# Side-chain swaps in a nanobody against BTBD19

The site considered here on human BTB/POZ domain-containing protein 19 (BTBD19) mixes acidic and basic side chains with small nonpolar patches, spread over helices and loops. Charged groups are comfortable in water, so a binder that covers them has to offer something in place of the water it removes.

Target sequence: MEPLGLVVHGKAEPFSAALRSLVNNPRYSDVCFVVGQERQEVFAHRCLLACRCNFFQRLLGTEPGPGVPSPVVLSTVPTEAFLAVLEFLYTNSVKLYRHSVLEVLTAAVEYGLEELRELCLQFVVKVLDVDLVCEALQVAVTFGLGQLQERCVAFIEAHSQEALRTRGFLELSAAALLPLLRSDKLCVDEAELVRAARSWARVGAAVLERPVAEVAAPVVKELRLALLAPAELSALEEQNRQEPLIPVEQIVEAWKCHALRRGDEARGAPCRRRRGTLPREHHRFLDLSFK

Starting nanobody: EVQLVESGGGLVQAGGSLRLFCAASGFTVSDDYMAWLRQAPGKRREWVAFIHAGGSTDYVDSVKDRFTISRDNAKNTVSLQMNSLKPEDTAIYFCAKRGYIWPSGYRVYDHWGQGTQVTVSS

The predicted pose of the binder on its target:
């Protein structure tokens, strides 16, 4: 005789819809969040949050305090991303959109929601394009998401010219920019890459209220100035005089490569071409034996 | 100074069309993330359509295939073409710009227009 117990299941959609109706609903709510820089009030239900999320379990405790509940301020998360987290906690599902998925991913990481994090990562990879890739790279570097970082770098290597012109590129941290500048696989010429680095440093300088040269300092050694023609180096020196970006010593090392006409004996200047390096006459002196 | 001015709202019959415009000044719309949001009476403001700096677009499900966000870089404007309008599309429509998140912030809509009223009669 087999056991007579049987697990039966109701329809998932009506159950999910009922719980979704409680998202940001003051009915039966016992906690209010003040969310984002907009300071929007978001009503929630402690039992659903605490049972689904250890972060909220610790933040809210097991019992409401005596008297009127004080709002919980969450100033660093956008309201749209917070509502997506609540929908996932309430219904075990949420619709993701390209314009907000990175903020939902950030919230999932910060709140320790590993399943939502993995679902967001899968969605990001699926919808990755030139408009999203640099922003995704920044998130990956910020939170140590190695697989996403590798996917973003590979995408940028294949779409280098377009990616370097994006707003997302200009918003990269130095730590996120370094893997790109170290890549031999970039499909962009070094003259263009120097221009991209200057644009990047100008934006960082304005946002961080620091000199351009200070913002650029962590990354400029990765620029391969020996690949530039003499006329390009001369133009760079004039630009550097007007707006310092690159230490004069690095430019001097590139000039030494030209003067000595020996790529193997260049000191302090990387001589390796990238996939996108345009040919110049002096490159015949910079070729390395490793071909 | 960043300013956004919406126009093109009005009264329209169900099934009709309207085109909304957002004139931007103080920044370049093609360098930024632009959106249309709406607020129906008694409801919270919700996003409707989004255009990335590079030109790709996203839409909320309820307007997908009916609304089209676009921009005119020469005029520095963003527009929302609204077709097959329904009474539930009745709302104040806002144009918004998303700000920078670097280094420690998060991306929010940091500038808003005054809104333009769209009313769809049955």
């Amino acid at each position: 005789m087999e056991p007579l117990g049987l697990v039966v299941h109701g329809k998932a959609e009506p159950f999910s819809a009922a719980l979704r109706s409680l998202v940001n609903n003051p009915r039966y709510s016992d906690v209010c969040f003040v969310v984002g820089q907009e300071r929007q009030e978001v009503f929630a239900h402690r039992c659903l949050l605490a049972c689904r999320c250890n972060f909220f379990q610790r933040l809210l405790g097991t019992e409401p305090g005596p008297g009127v509940p004080s709002p919980v301020v969450l100033s660093t998360v956008p309201t749209e991303a917070f509502l997506a987290v609540l929908e996932f906690l309430y219904t075990n599902s949420v619709k993701l959109y390209r314009h907000s998925v990175l903020e939902v991913l950030t919230a999932a990481v910060e709140y320790g929601l590993e399943e939502l994090r993995e679902l967001c990562l899968q969605f990001v990879v699926k919808v990755l394009d030139v408009d999203l890739v640099c922003e995704a790279l920044q998130v990956a570097v910020t939170f140590g998401l190695g697989q996403l970082q590798e996917r973003c770098v590979a995408f940028i290597e294949a779409h280098s010219q377009e990616a370097l012109r994006t707003r997302g590129f200009l918003e990269l941290s130095a730590a996120a920019l370094l893997p790109l500048l170290r890549s031999d696989k970039l499909c962009v010429d070094e003259a263009e890459l120097v221009r991209a680095a200057r644009s990047w440093a100008r934006v960082g300088a304005a946002v961080l209220e620091r000199p351009v040269a200070e913002v650029a300092a962590p990354v400029v050694k990765e620029l391969r100035l020996a690949l530039l023609a003499p006329a390009e180096l001369s133009a760079l020196e004039e630009q550097n005089r007007q707006e310092p970006l690159i230490p004069v010593e690095q430019i001097v090392e590139a000039w030494k490569c030209h003067a000595l006409r020996r790529g193997d004996e260049a000191r302090g200047a990387p001589c390796r071409r990238r996939r996108g390096t345009l040919p110049r006459e002096h490159h015949r002196f910079l070729d390395l034996s490793f071909k | 100074e960043v300013q956004l001015v919406e126009s093109g709202g009005g009264l329209v019959q169900a099934g009709g069309s309207l085109r909304l415009f957002c004139a931007a000044s103080g920044f370049t719309v093609s360098d930024d993330y632009m959106a249309w949001l709406r607020q129906a009476p008694g409801k919270r403001r919700e996003w409707v359509a989004f255009i990335h700096a590079g030109g790709s677009t996203d839409y909320v499900d309820s307007v997908k295939d009916r609304f089209t966000i676009s921009r005119d870089n020469a005029k520095n404007t963003v527009s929302l073409q609204m077709n097959s309008l329904k009474p539930e599309d009745t709302a104040i429509y806002f144009c918004a710009k998303r700000g920078y998140i670097w280094p420690s912030g998060y991306r929010v809509y940091d500038h808003w227009g005054q809104g333009t009223q769209v009313t769809v009669s049955s």

All structures and changes in binding described here come from computation, not from measurement. Residues are numbered sequentially along each chain, without an antibody numbering scheme. Each step makes one swap in the working design, the best nanobody so far, and is judged against it.

## Step 1: A53Y

What does a large aromatic side chain do in place of Ala53 in CDR2? It is predicted to impair binding, so alanine stays.

Ala53 only grazes the target's Arg167. Tyrosine rests against that arginine and hydrogen-bonds to target Glu135 and the Gly168 backbone. Meanwhile, the binder's Tyr33 loses its bond to Glu135 and its packing with Arg167, and binder Asp32 loses its salt bridge to Arg167. The new ring seems to gain partners at its neighbours' expense.

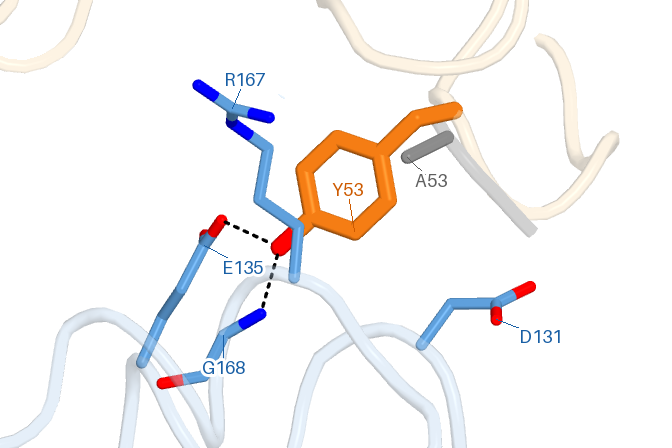
A53Y, with the old side chain gray, the new one orange, and target Asp131, Glu135, Arg167 and Gly168 blue. Here and below, any dashes link polar atoms that lie close in one sampled model; the text counts only contacts that most of the models share.

## Step 2: Y106V

How does valine compare with Tyr106 in CDR3? The swap is predicted to be neutral and is not kept.

Tyrosine lies along target Gly36, Gln37, Thr76, Val77 and Pro78, with a hydrogen bond to the Gln37 backbone. Valine reaches only Pro78. Either the ring contributes little, or new contacts from the binder's framework residues Arg44 and Trp47 compensate.

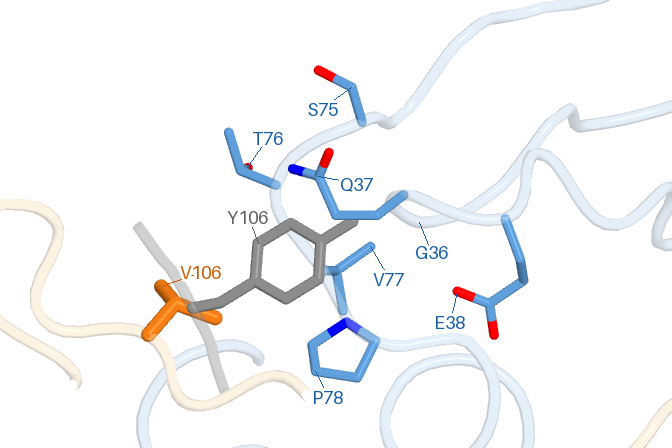
Y106V beside target residues Gly36 to Glu38 and Ser75 to Pro78.

## Step 3: A53S

What about serine at position 53? This variant comes out ahead in the prediction and becomes the working design.

Like alanine, serine only brushes target Arg167. Elsewhere, binder Trp47 gains contact with target Glu80, while binder His52 loses a hydrogen bond to target Arg98 and binder Trp102 leaves target Val207. These changes do not explain the gain, though serine may fit where tyrosine crowds its neighbours.

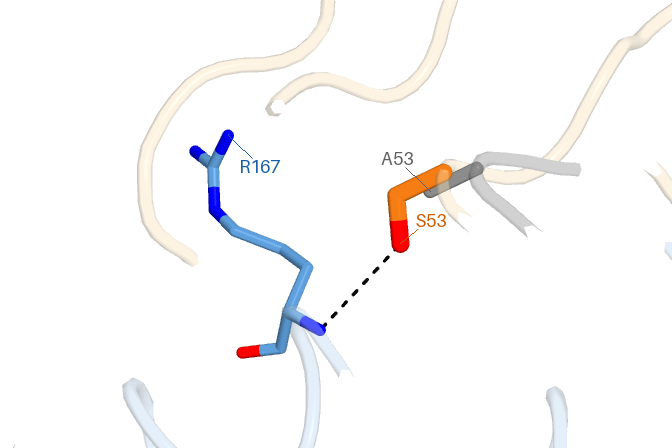
A53S next to target Arg167.

## Step 4: R107Q

What happens when Arg107 in CDR3 becomes glutamine? The modelled interaction gets much weaker, and arginine is retained.

Arg107 sits against target Leu102 and forms salt bridges with target Glu103 and Glu135. Glutamine is shorter and uncharged, so it probably leaves this acidic pair without a suitable partner. The variant cannot be placed reliably on the target, so its contacts are unknown.

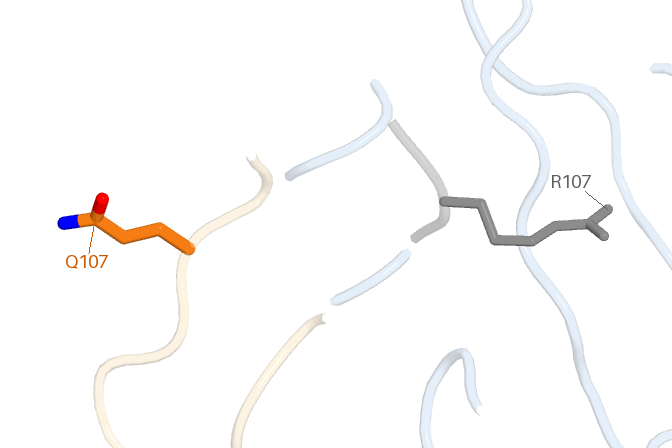
R107Q, with the old binder laid onto the new pose and no target residue near enough to draw.

## Step 5: Y33L

How does leucine fare in place of Tyr33 in CDR1? It is predicted to be strongly deleterious and is dropped.

The tyrosine ring presses against target Glu135 and Arg167, and the residue hydrogen-bonds to Glu135 and the target's Gly168 backbone. Leucine has neither a flat ring nor a hydroxyl. Either loss could matter, and the new pose is too uncertain to separate them.

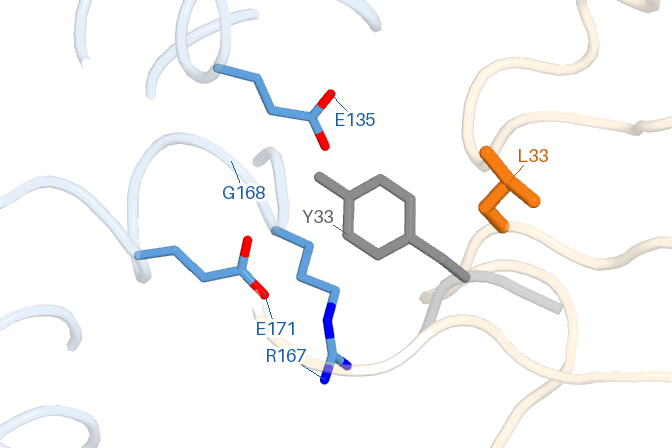
Y33L among target Glu135, Arg167, Gly168 and Glu171.

## Step 6: I101D

What follows from replacing the nonpolar Ile101 in CDR3 with aspartate? The swap is predicted to improve binding greatly, and it joins the working design.

Isoleucine makes only glancing contact with target Glu171, and aspartate does the same with target Gln37. Around it, binder Trp102 regains target Val207, binder Ser104 meets target Thr76, and the binder's Thr57 backbone bonds to target Arg98. Binder Asp32 and Trp47 lose their links to target Arg167 and Glu80, respectively.

Direct contacts do not account for so large an effect. Aspartate may suit a water-exposed position or favor a different loop shape.

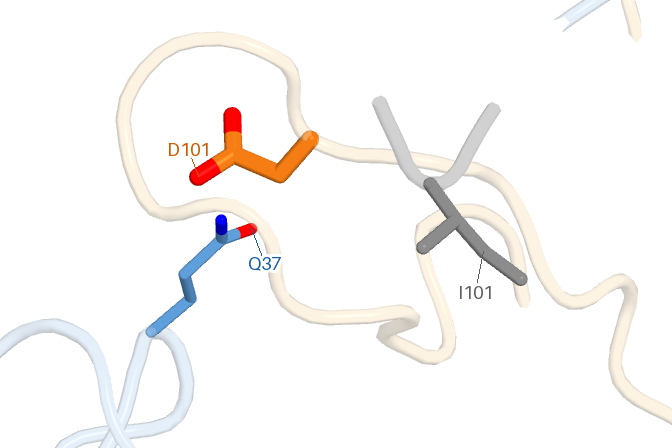
I101D near target Gln37, with the old binder laid onto the new pose.

## Step 7: D58S

What does serine do in place of Asp58 in CDR2? It comes out far behind in the prediction, so aspartate remains.

Asp58 lies against target Arg98 and His99 and forms a salt bridge with the arginine. Serine gives up both reach and negative charge, which plausibly breaks that pairing. No dependable structure of the new complex emerges.

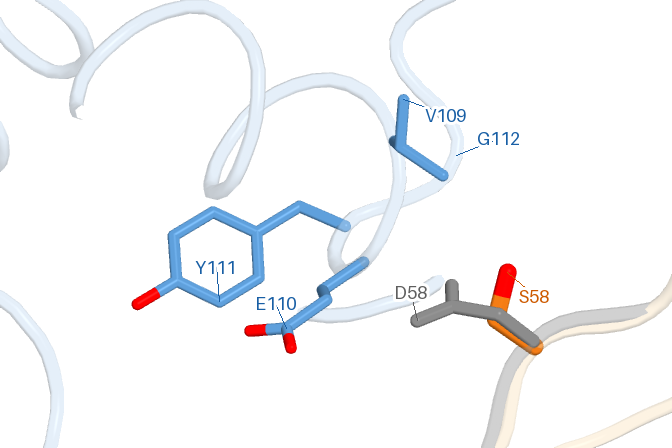
D58S with target Val109, Glu110, Tyr111 and Gly112, the old binder overlaid on the new pose.

## Step 8: S56A

How does the design respond when Ser56 in CDR2 becomes alanine? Predicted binding is severely impaired, and the swap is discarded.

Serine's side chain hydrogen-bonds to target Arg98 and Asp131, and its backbone also bonds to Asp131. Alanine lacks only the hydroxyl, yet the nanobody's position becomes uncertain. That small group appears to be an important link between oppositely charged target residues.

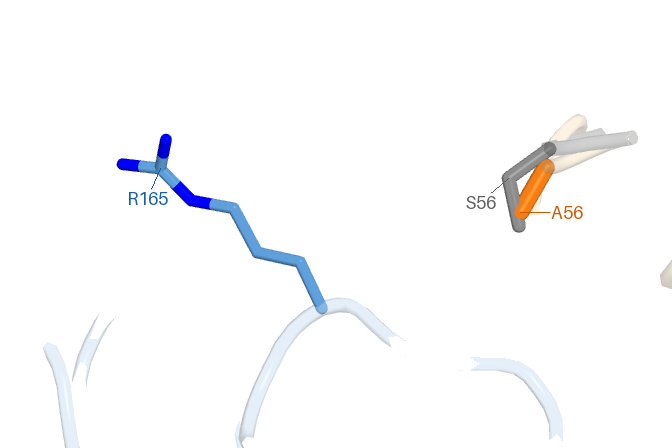
S56A with target Arg165, the old binder overlaid on the new pose.

## Step 9: D58N

What if Asp58 becomes its amide, asparagine? The modelled interaction is far weaker, and the working design is unchanged.

Asparagine has nearly the same shape and can still hydrogen-bond, but it cannot form aspartate's salt bridge to target Arg98. The variant gives no trustworthy pose to inspect. Together with the serine result, this suggests that position 58 needs the charge itself.

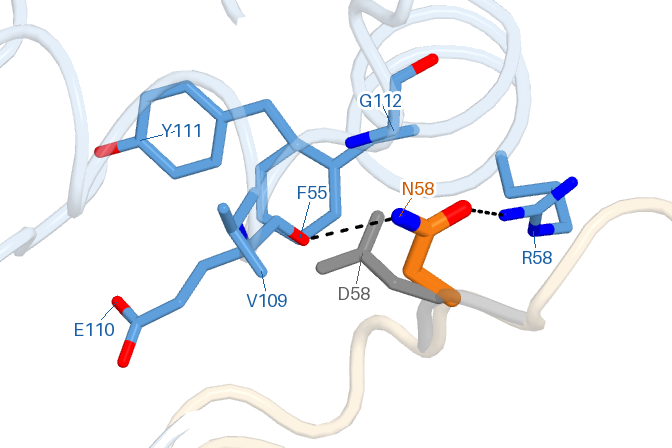
D58N with target Phe55, Arg58 and Val109 to Gly112, the old binder overlaid on the new pose.

## Step 10: R107F

How does phenylalanine compare with Arg107? It is predicted to be highly deleterious, so arginine stays.

In the working design, Arg107 contacts target Glu103 and Glu135, with a salt bridge and a backbone hydrogen bond to Glu103. With phenylalanine, the binding arrangement is unresolved. Since neither a polar amide nor a bulky ring substitutes, positive charge is the likely requirement.

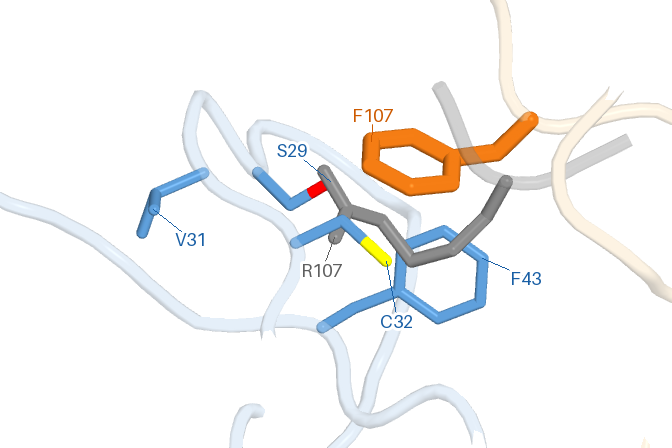
R107F with target Ser29, Val31, Cys32 and Phe43, the old binder overlaid on the new pose.

## Step 11: H52Y

What comes of exchanging His52 in CDR2 for tyrosine? The modelled interaction gets stronger, and the swap is carried forward.

Histidine leans on target Arg98 and Asp131. Tyrosine keeps those contacts, extends to target His99, and hydrogen-bonds to Arg98 and the His99 backbone. Nearby, binder Ser53 now bonds to the target's Arg167 backbone, and binder Asp58 trades packing against His99 for a bond to its backbone. The longer, hydroxyl-tipped ring appears to fill out this polar network.

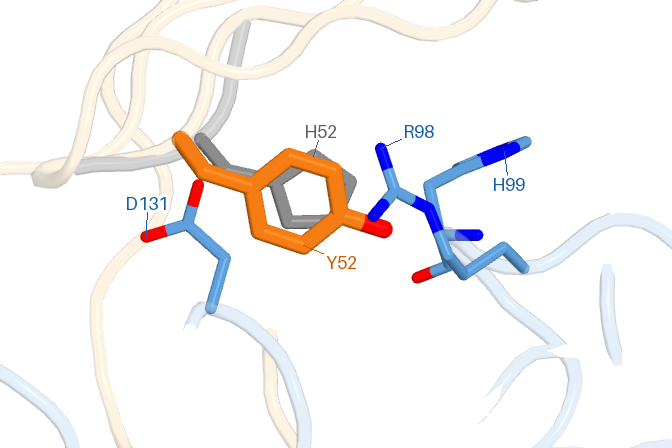
H52Y beside target Arg98, His99 and Asp131.

## Step 12: G54S

What is the effect of serine at Gly54 in CDR2? The variant comes out behind in the prediction, and glycine is kept.

Serine preserves glycine's backbone hydrogen bond to target Asp131 and adds another from its side chain. However, binder Tyr33 loses its contacts with target Glu135 and Arg167 and bonds to the Asp131 backbone instead. As with A53Y, disturbing Tyr33 may cost more than the added bond returns.

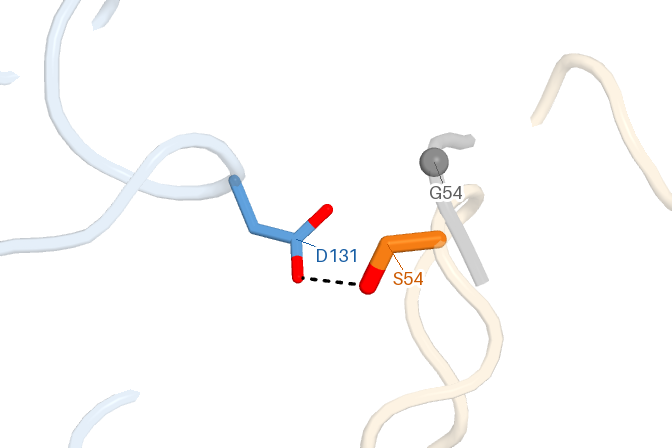
G54S next to target Asp131.

## Step 13: W102M

How does methionine fare in place of Trp102 in CDR3? The two finish about level in the prediction, so tryptophan stays.

Tryptophan covers target Glu171, Val203 and Val207. Methionine keeps Glu171 and Val207, while binder Tyr100 picks up target Gln138. A flexible nonpolar chain seems to serve this patch about as well as the large ring.

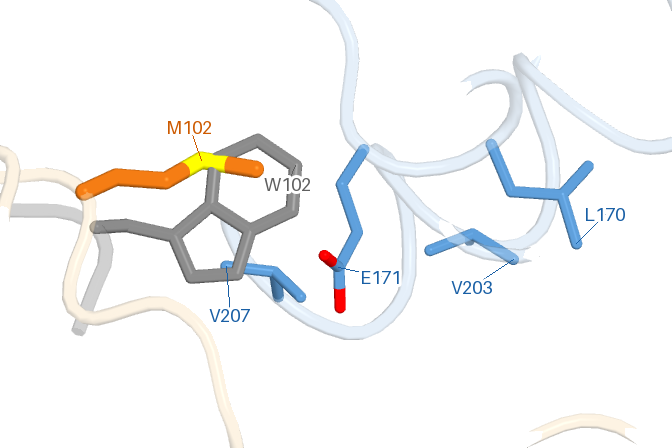
W102M among target Leu170, Glu171, Val203 and Val207.

## Step 14: Y106T

What does threonine do in place of the binder's Tyr106? Predicted binding hardly changes, and the swap is not adopted.

Tyrosine now spans target Thr76, Val77, Pro78, Glu103 and Thr106 and hydrogen-bonds to target Glu110. Threonine merely skims Thr76 and Glu103. With valine also neutral, the ring's broad footprint probably overstates its contribution.

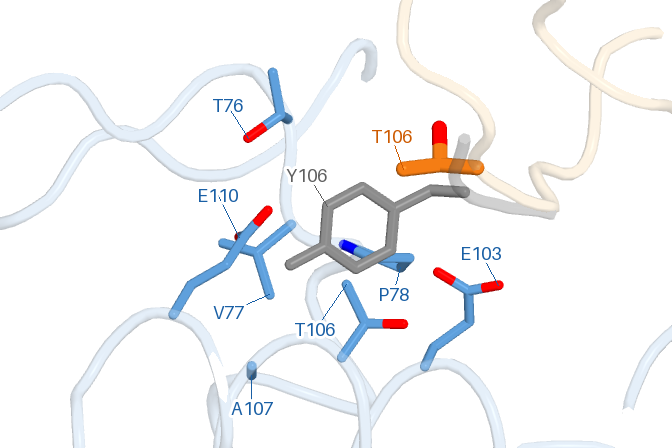
Y106T with target Thr76 to Pro78, Glu103, Thr106, Ala107 and Glu110.

## The resulting design

The best design overall carries A53S, I101D and H52Y. It comes out far ahead of the start in the prediction, with a confidently modelled interface.

Final sequence: EVQLVESGGGLVQAGGSLRLFCAASGFTVSDDYMAWLRQAPGKRREWVAFIYSGGSTDYVDSVKDRFTISRDNAKNTVSLQMNSLKPEDTAIYFCAKRGYDWPSGYRVYDHWGQGTQVTVSS

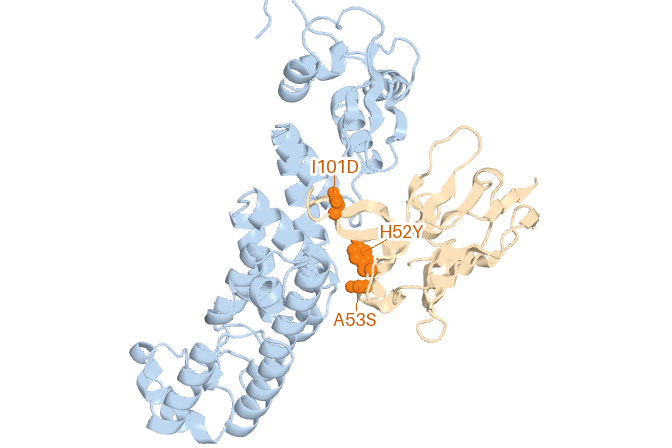
The whole complex, with the target pale blue, the binder pale orange, and the side chains changed by H52Y, A53S and I101D as orange spheres.

## What BTBD19 wants from a binder

The predictions favor matched charges and well-placed hydroxyls. Binder position 58 needs a negative charge facing target Arg98, and position 107 a positive one facing target Glu103 and Glu135. Serine at 56 and tyrosine at 52 engage the target around Arg98 and Asp131, while tyrosine at 33 holds target Glu135, Arg167 and Gly168.

Around this core, the predictions prefer serine at 53, glycine at 54, and aspartate over isoleucine at 101. Positions 102 and 106 are more forgiving, accepting methionine at the first and valine or threonine at the second.

The changes to avoid are neutralizing the binder's Asp58 or Arg107, removing the Ser56 hydroxyl, giving up Tyr33, and adding bulk in CDR2 that pulls Tyr33 from its partners.